# Fitting a helical minibinder to a bacterial regulator

A surface that mixes charged groups with rings and glycines poses an awkward chemical problem. Nonpolar patches invite close packing, but any polar group buried beside them gives up water and needs a replacement partner. The target here, a putative bacterial transcriptional regulator, presented such a surface to a 72-residue minibinder.

Target sequence: MSKLKPTNPDFLNGVPELLVLQLLARTPMHGYELVRSIARATDTQLEFGEGCIYPILHRLEREGLLAGETVQAGKRTRIVYRVTAAGLQRLAQSTSAWEAVVASVNRVLQGGGDADTAMA

Starting binder: SIAIYDSANFYFMYTGEPTAESLAYAARFRRIMERDDNGEASDEEIYEELRALFDEMEEYQRRQEARRRAAQ

Co-folded model of the target and the binder:
Amino acid sequence: MSKLKPTNPDFLNGVPELLVLQLLARTPMHGYELVRSIARATDTQLEFGEGCIYPILHRLEREGLLAGETVQAGKRTRIVYRVTAAGLQRLAQSTSAWEAVVASVNRVLQGGGDADTAMA
Amino acid sequence: SIAIYDSANFYFMYTGEPTAESLAYAARFRRIMERDDNGEASDEEIYEELRALFDEMEEYQRRQEARRRAAQ
Repeated sequence: MSKLKPTNPDFLNGVPELLVLQLLARTPMHGYELVRSIARATDTQLEFGEGCIYPILHRLEREGLLAGETVQAGKRTRIVYRVTAAGLQRLAQSTSAWEAVVASVNRVLQGGGDADTAMA
Repeated sequence: SIAIYDSANFYFMYTGEPTAESLAYAARFRRIMERDDNGEASDEEIYEELRALFDEMEEYQRRQEARRRAAQ
């Protein structure tokens, strides 16, 4: 018998990818460290589980936006992800799109959208 | 927090509704991650197993989407 926990709201569907690209652009890391880094960087306000993050890593790598690299960690090797040049371009595009969405929503929340200061 | 994670987040991200198949995918993912945590497989083995799992899940999601469209 299992219990299901709340999932992320639908309006956050693009947010995990944006955070993945941003954090890996700052610091290449293994997937489990990335999951922890997202929670830490957002002061635990956004927590995306391994089941959300690892599929994103897979997709971004398949698209050529991330590269997995072997790194020596003591006696073991680890696969560390880093952002490619194409990934940096995607990050810039995604950041701009996010900022436009935020600005648009804020205009409505502040009473914009039904007022027109350019009336003739 | 406005987001909570566990194996069910994985599930909701790809299927929308729990099914026997999607729960089996979540369990398989959990076992792979447990083996990784315990050092019971190389990173390359874990990487390949996750790739195969996610390829299968993406095919399952396409099949589920087609069923929803056919039911409209």

None of these binders was made or assayed, and all structures and binding effects are computed predictions. Each variant was built from the best design so far, called the reference, and compared with it. Mutations always refer to the binder.

## Variant 1

The mutations p.Ala8Pro and p.Glu58Gln altered the first and third helices. Ala8 had grazed target Leu4, and Glu58 had formed a salt bridge with target Arg62. Against the starting design, the pair was predicted to leave a poorer binder, and it was discarded. No reliable complex emerged. Proline can disrupt a helix and glutamine lacks the charge for a salt bridge, so either could have been responsible.

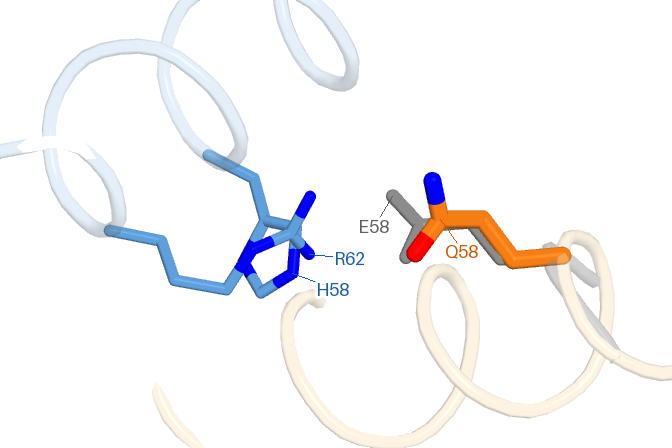
The p.Glu58Gln mutation is overlaid on the reference pose near target His58 and Arg62, with the old side chain gray, the new one orange and target residues blue. Dashes in these pictures mark polar contacts in a single prediction; a bond that most other predictions lack is treated as absent in the text.

## Variant 2

Next came p.Asn9Met in the first helix and p.Asp55Asn in the third. Asn9 had brushed target Gly49, while Asp55 had hydrogen-bonded to target His58. The variant was expected to show stronger binding and became the reference.

Asn55 kept the hydrogen bond, suggesting that it required no charge, and Met9 found no stable partner. The binder shifted: Tyr47 reached target Tyr81, Asp43 exchanged a salt bridge with target Arg76 for a hydrogen bond to target His30, and Asp37 approached the like-charged target Glu50. Neither mutation could be credited alone.

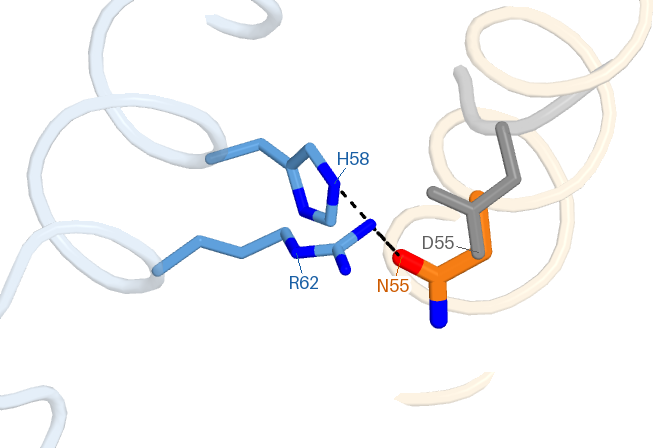
The p.Asp55Asn mutation is shown with target His58 and Arg62.

## Variant 3

This variant combined p.Ala8Glu, p.Tyr11Ala and p.Met13Gln, at first-helix positions without steady target contacts, with p.Arg51Lys, where arginine had skimmed target His58. Predicted binding went up, and all four were carried forward. The new residues engaged the target no more than the old, although the pose moved and binder Phe29 regained its packing against target Tyr54. Contacts at the mutated sites did not explain the gain.

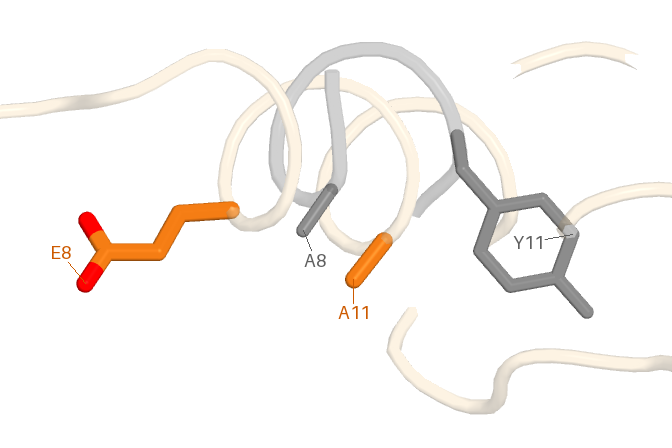
The p.Tyr11Ala and p.Ala8Glu mutations are shown with the old binder overlaid on the new pose and no target residue close enough to draw.

## Variant 4

In the second helix, p.Phe29Ile replaced a ring that had lain against target Glu50, Gly51 and Tyr54. The mutated binder was predicted to grip far more loosely than the reference and was dropped. It could not be placed with confidence. Glycine leaves backbone exposed for a flat ring to cover, and the shorter, β-branched isoleucine probably fitted that surface badly.

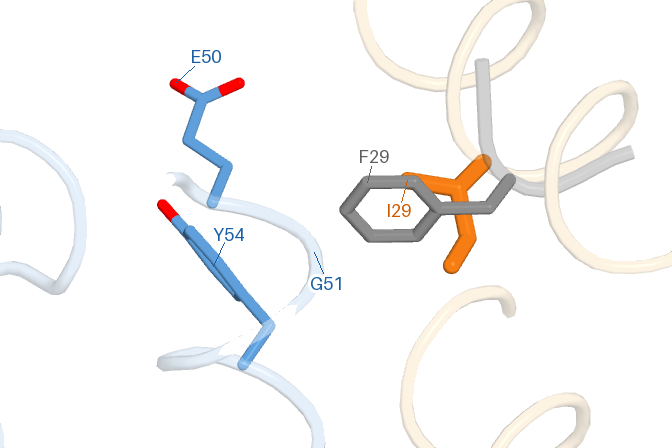
The p.Phe29Ile mutation is overlaid on the reference pose beside target Glu50, Gly51 and Tyr54.

## Variant 5

With p.Phe29Leu, the same ring on target Glu50, Gly51 and Tyr54 gave way to a side chain that favors helices. The complex was predicted to form much less readily, so the reference stood. Again no dependable pose appeared. Because leucine fared as isoleucine had, the missing ring was a likelier cause than β-branching.

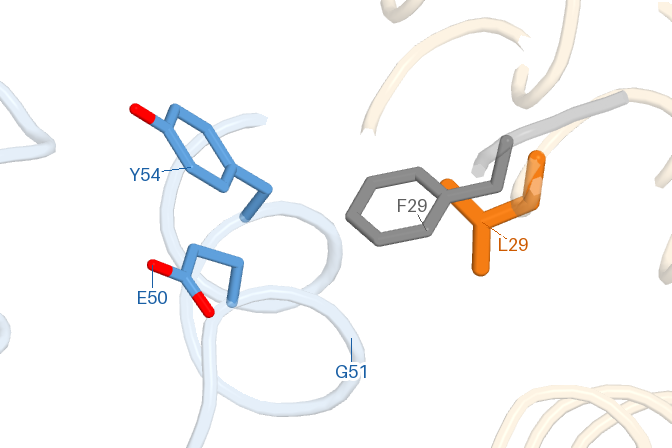
The p.Phe29Leu mutation is shown with target Glu50, Gly51 and Tyr54.

## Variant 6

Here p.Phe29Leu, at that same patch, was joined by p.Ser1Asp, where the terminal serine had lightly touched target Gln45. The pair was predicted to leave a much poorer binder and was rejected. The binding mode remained uncertain. Leu29 alone had already produced such a loss, so little could be learned about Asp1.

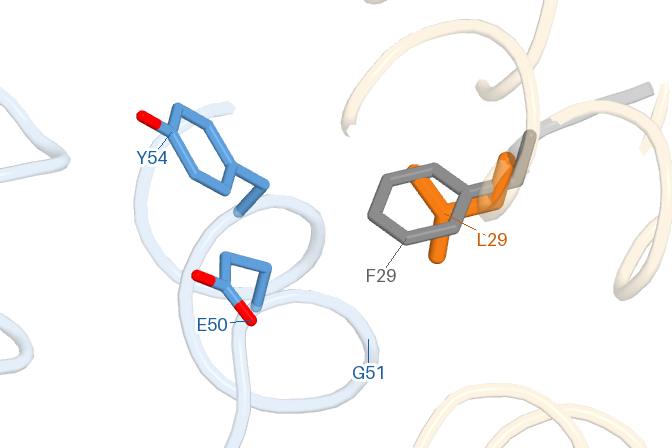
The p.Phe29Leu mutation of this variant is shown beside target Glu50, Gly51 and Tyr54.

## Variant 7

Both p.Tyr47Val and p.Lys51Ser shortened third-helix side chains. Tyr47 had hydrogen-bonded to target Glu61 and packed against it, Ile79 and Tyr81, whereas Lys51 had only grazed target His58. Far weaker binding was expected, and neither mutation was kept. No credible pose was found. Valine has neither the reach nor the hydroxyl of tyrosine, making it the likelier cause, although it was not tested alone.

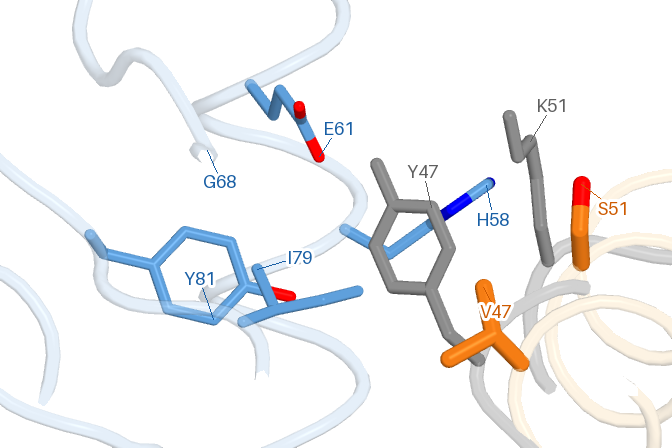
The p.Tyr47Val and p.Lys51Ser mutations are shown with target His58, Glu61, Gly68, Ile79 and Tyr81.

## Variant 8

The mutations p.Phe12Tyr and p.Ala26Tyr placed tyrosines in the first and second helices. Phe12 had brushed target Asn13, and Ala26 had lacked a steady partner. Modelled binding rose, and this variant became the reference.

Tyr12 packed on target Pro9, and Tyr26 just reached target Gly51. As the pose shifted, binder Asp6 hydrogen-bonded to the backbone of target Cys52, and binder Phe10 settled on target Gly51 and Pro55. Aromatic faces pair well with proline rings, so better seating of the first helix plausibly explained the gain.

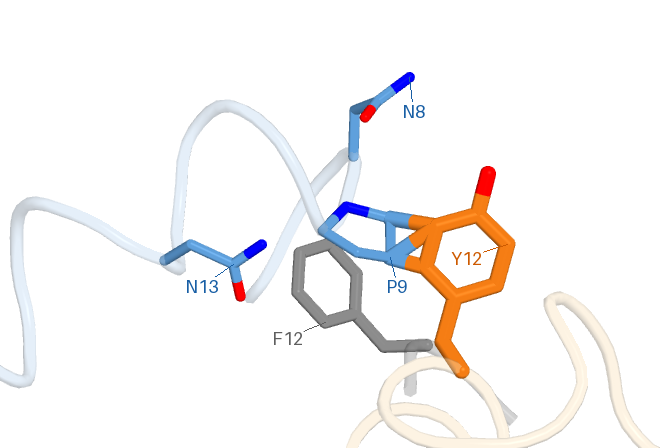
The p.Phe12Tyr mutation is shown with target Asn8, Pro9 and Asn13.

## Variant 9

This variant carried p.Met9Ile, p.Tyr12Phe, p.Phe54Leu and p.Asn55Asp. In the first helix, Met9 had contacted target Pro6 and Cys52, and Tyr12 target Pro9. In the third, Phe54 had packed on target Tyr54, Pro55 and His58, and Asn55 had hydrogen-bonded to that histidine. The predicted grip was much looser, and the set was discarded. No trustworthy complex resulted. Phe12 and Asp55 had both occurred in earlier bound models, which cast more suspicion on Ile9 and Leu54.

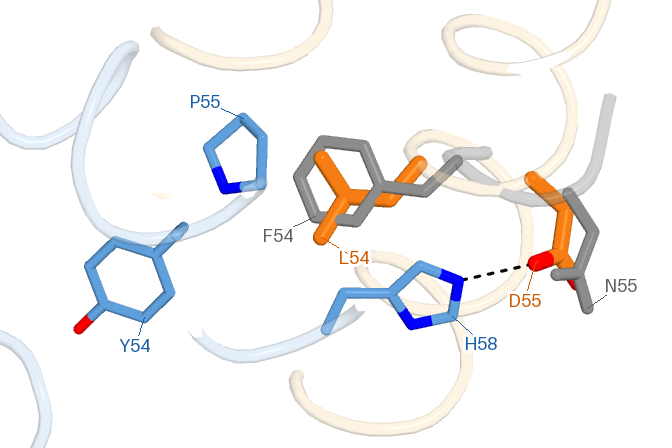
The p.Phe54Leu and p.Asn55Asp mutations are shown with target Tyr54, Pro55 and His58.

## Variant 10

On its own, p.Phe10Leu replaced the first-helix ring spanning target Gly51 and Pro55. The complex was predicted to form far less readily, and Phe10 stayed.

Leu10 retained Gly51 but lost Pro55. The binder moved, breaking the Asp6 hydrogen bond to target Cys52 and lifting Tyr12 and Gln13 off target Pro9 and Pro55, respectively. The ring apparently positioned its neighbors as well as making its own contacts.

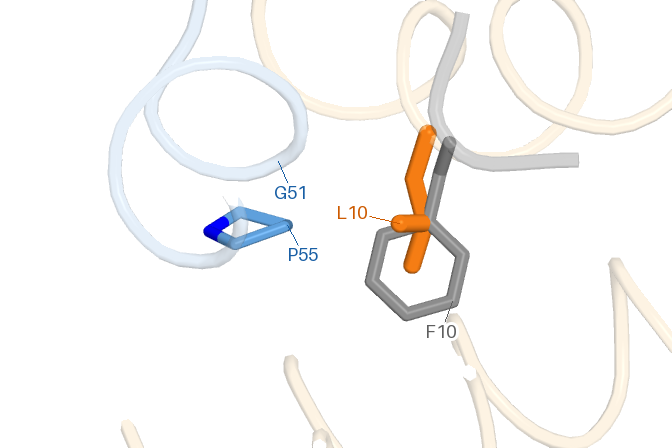
The p.Phe10Leu mutation is shown with target Gly51 and Pro55.

## Variant 11

The mutation p.Ile2Asp changed a loop residue that had skimmed target Glu47, and p.Phe54Ile changed the ring on target Tyr54, Pro55 and His58. Together they were predicted to make a far poorer binder and were not retained.

Ile54 kept Pro55 and His58 but no longer reached the tyrosine, and Asp2 had no steady contact. Binder Asp6 lost its bond to the target Cys52 backbone, and binder Arg62 neared the like-charged target Arg62. Lost aromatic packing probably contributed, though an acid near target Glu47 might also have hurt.

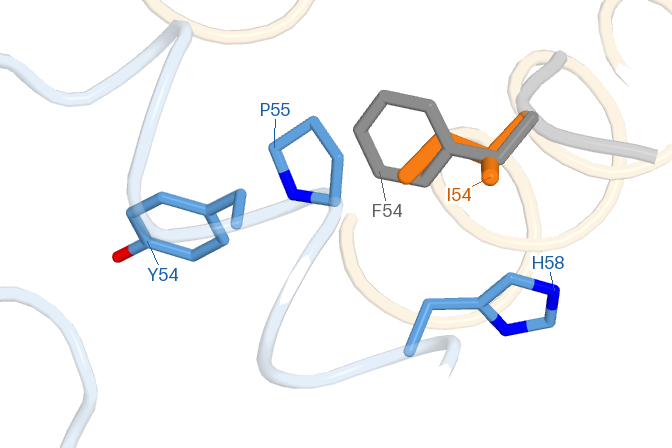
The p.Phe54Ile mutation is shown with target Tyr54, Pro55 and His58.

## Variant 12

Next were p.Tyr26His, where tyrosine had grazed target Gly51, and p.Leu50Tyr, where a third-helix leucine had packed on target Tyr54. Much weaker binding was expected, so the reference remained. The model gave no convincing placement. Tyr50 may have crowded a space already bordered by binder Phe29, Met33 and Phe54, but His26 could not be excluded as the cause.

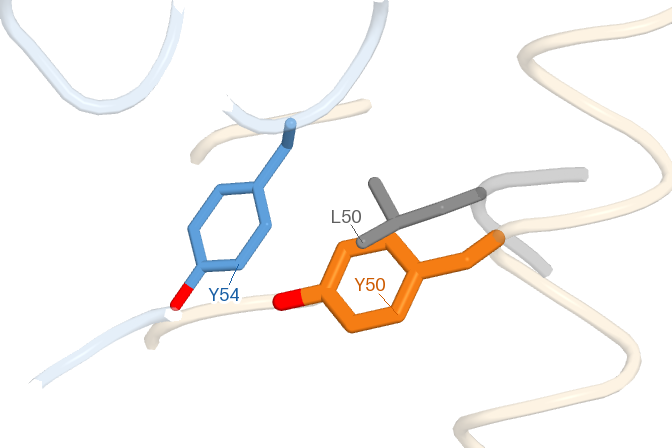
The p.Leu50Tyr mutation is shown with target Tyr54.

## Variant 13

The mutations p.Tyr5Trp, p.Phe10His, p.Gln13Ile and p.Tyr14Phe reworked the first helix and its preceding loop. Tyr5 had rested on target Pro6, and the other three on target Pro55. Phe10 had also covered target Gly51, whose backbone had hydrogen-bonded to Gln13. Predicted binding fell sharply, and the set was dropped. No pose was well supported. Position 10 had already proved sensitive, and isoleucine could not reproduce the glutamine's hydrogen bond, but the effects were inseparable.

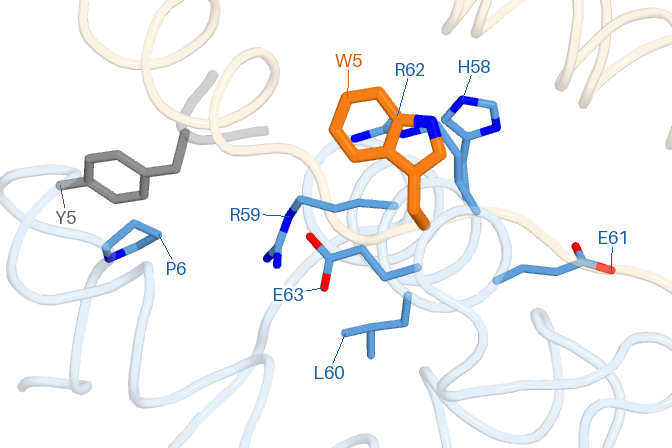
The p.Tyr5Trp mutation is overlaid on the reference pose, with target Pro6 and His58 through Glu63 drawn.

## Variant 14

Tested alone, p.Tyr14Phe removed the hydroxyl from a ring that had packed on target Pro55. The binder was predicted to grip more tightly and became the reference. Phe14 made no steady target contact, and binder Gln13 also left Pro55, so the contacts did not explain the improvement. A favorable mutation had evidently been masked in the preceding combination.

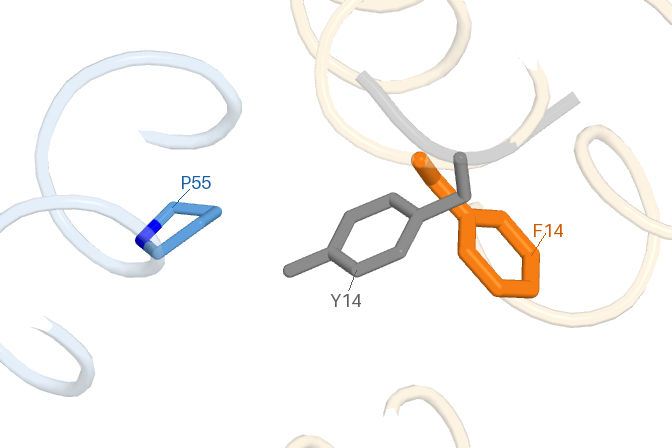
The p.Tyr14Phe mutation is shown with target Pro55.

## Variant 15

This variant combined p.Asp6Ser, p.Glu44Ser, p.Asn55Leu and p.Glu58Thr. Asp6 had packed on target Gly49 and Gly51 and hydrogen-bonded to the backbone of target Gly51 and Cys52. Glu44 had bonded to target Thr77, Asn55 and Glu58 to target His58, and Glu58 had also formed a salt bridge with target Arg62.

The complex was predicted to form much less readily, and the variant was rejected. Its orientation was unresolved. Shorter or nonpolar side chains probably dismantled the polar network, with no single loss identifiable as decisive.

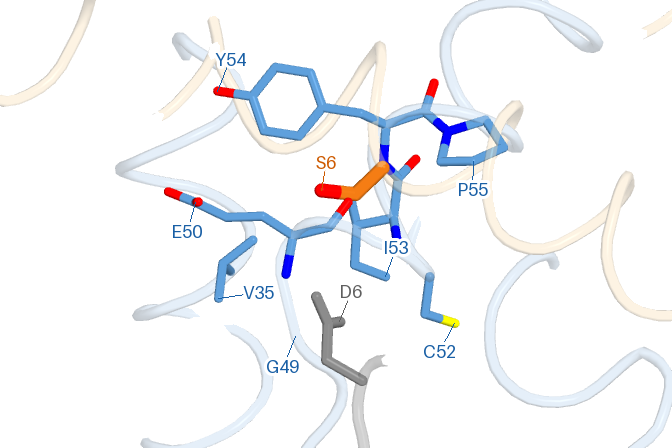
The p.Asp6Ser mutation is overlaid on the reference pose near target Val35, Gly49, Glu50 and Cys52 through Pro55.

## Variant 16

The mutations p.Asp6Met and p.Tyr47Lys replaced the aspartate bonded to the target Gly51 and Cys52 backbone and the tyrosine against target Glu61, Ile79 and Tyr81. They were predicted to leave a much poorer binder and were discarded. No reliable arrangement emerged. Methionine is a poor hydrogen-bond partner, and lysine, though opposite in charge to Glu61, offers no ring for packing. Either deficit could have mattered.

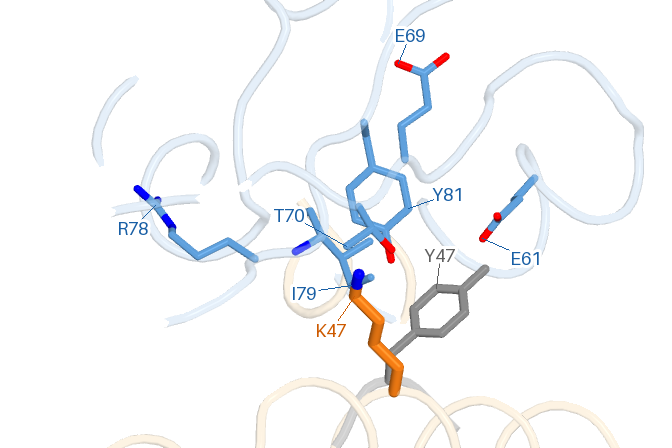
The p.Tyr47Lys mutation is overlaid on the reference pose near target Glu61, Glu69, Thr70, Arg78, Ile79 and Tyr81.

## Variant 17

Here p.Ala3Trp accompanied p.Gln13Ala. Ala3, in the opening loop, had brushed target Ser2, Leu4 and Lys5, while Gln13 had packed on target Cys52 and Ile56 and hydrogen-bonded to the Cys52 backbone. Weaker binding was expected, and the reference was kept. Trp3 merely grazed target Glu47, and Ala13 had no steady contact. The added bulk apparently did not compensate for the lost glutamine.

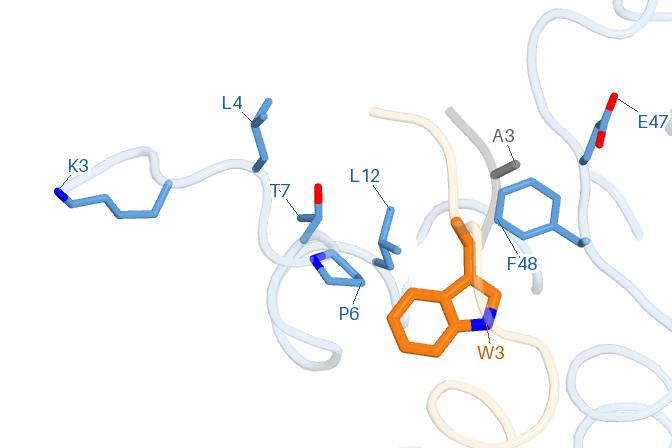
The p.Ala3Trp mutation is shown with target Lys3, Leu4, Pro6, Thr7, Leu12, Glu47 and Phe48.

## Variant 18

The mutation p.Met9Tyr replaced a methionine on target Cys52, and p.Phe14Tyr restored the hydroxyl to a ring without steady target contacts. Predicted binding went down, and neither was retained.

Tyr9 packed on target Leu12, Pro16 and Cys52 and hydrogen-bonded to the Leu12 backbone. Tyr14 and Gln13 returned to target Pro55, Gln13 bonded to the target Gly51 backbone, and Lys51 packed on target His58, while Glu58 lost packing on target Arg62. The richer contacts did not explain the decline, although it agreed with the earlier preference for Phe14.

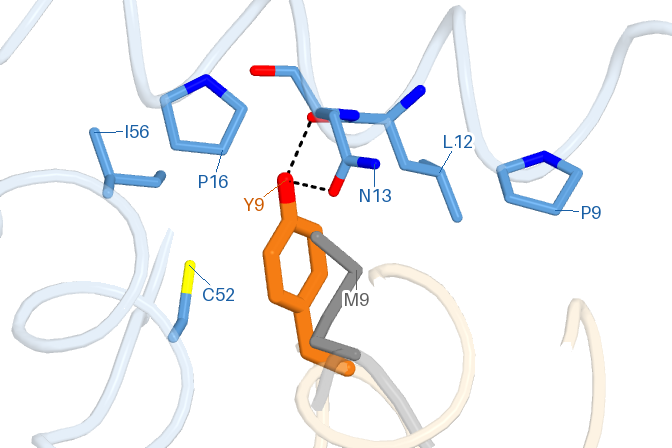
The p.Met9Tyr mutation is shown with target Pro9, Leu12, Asn13, Pro16, Cys52 and Ile56.

## The resulting design

Variant 14 was the best overall, with a confidently modelled interface and far better predicted binding than the start. It carried p.Ala8Glu, p.Asn9Met, p.Tyr11Ala, p.Phe12Tyr, p.Met13Gln, p.Tyr14Phe, p.Ala26Tyr, p.Arg51Lys and p.Asp55Asn.

Final binder: SIAIYDSEMFAYQFTGEPTAESLAYYARFRRIMERDDNGEASDEEIYEELKALFNEMEEYQRRQEARRRAAQ

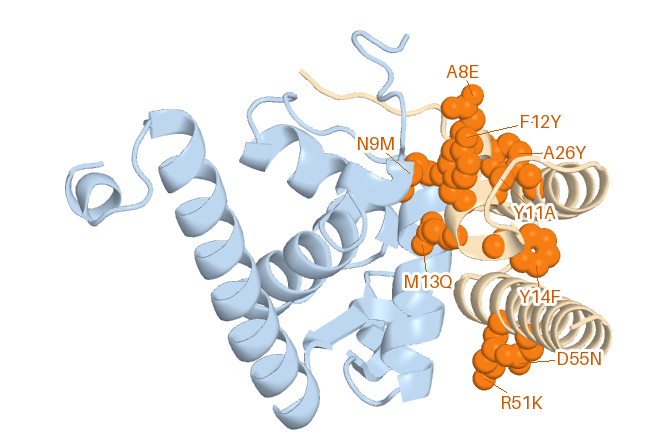
The whole final complex is shown with the target pale blue, the binder pale orange and side chains that differ from the start as orange spheres.

## What the predictions favored

Above all, the predictions favored aromatic rings over the target surface from Glu50 to His58. Single mutations supported phenylalanine at binder position 10, on target Gly51 and Pro55, and at position 29, on target Glu50, Gly51 and Tyr54. Combined mutations suggested keeping binder Phe54 on target Tyr54, Pro55 and His58, with the smaller Leu50 alongside. They also pointed to binder Tyr47 against target Glu61, Ile79 and Tyr81, and Tyr12 on target Pro9. At position 14, phenylalanine was preferred to tyrosine despite making less contact.

Around these rings, the favored designs kept polar partners, though none was tested in isolation: binder Asp6 and Gln13 for the target backbone near Cys52, Asn55 for target His58, and Glu58 for target Arg62. The predictions argued against replacing the central rings with aliphatic side chains, stripping out several polar partners at once, or assuming that more bulk and more contacts would improve a binder.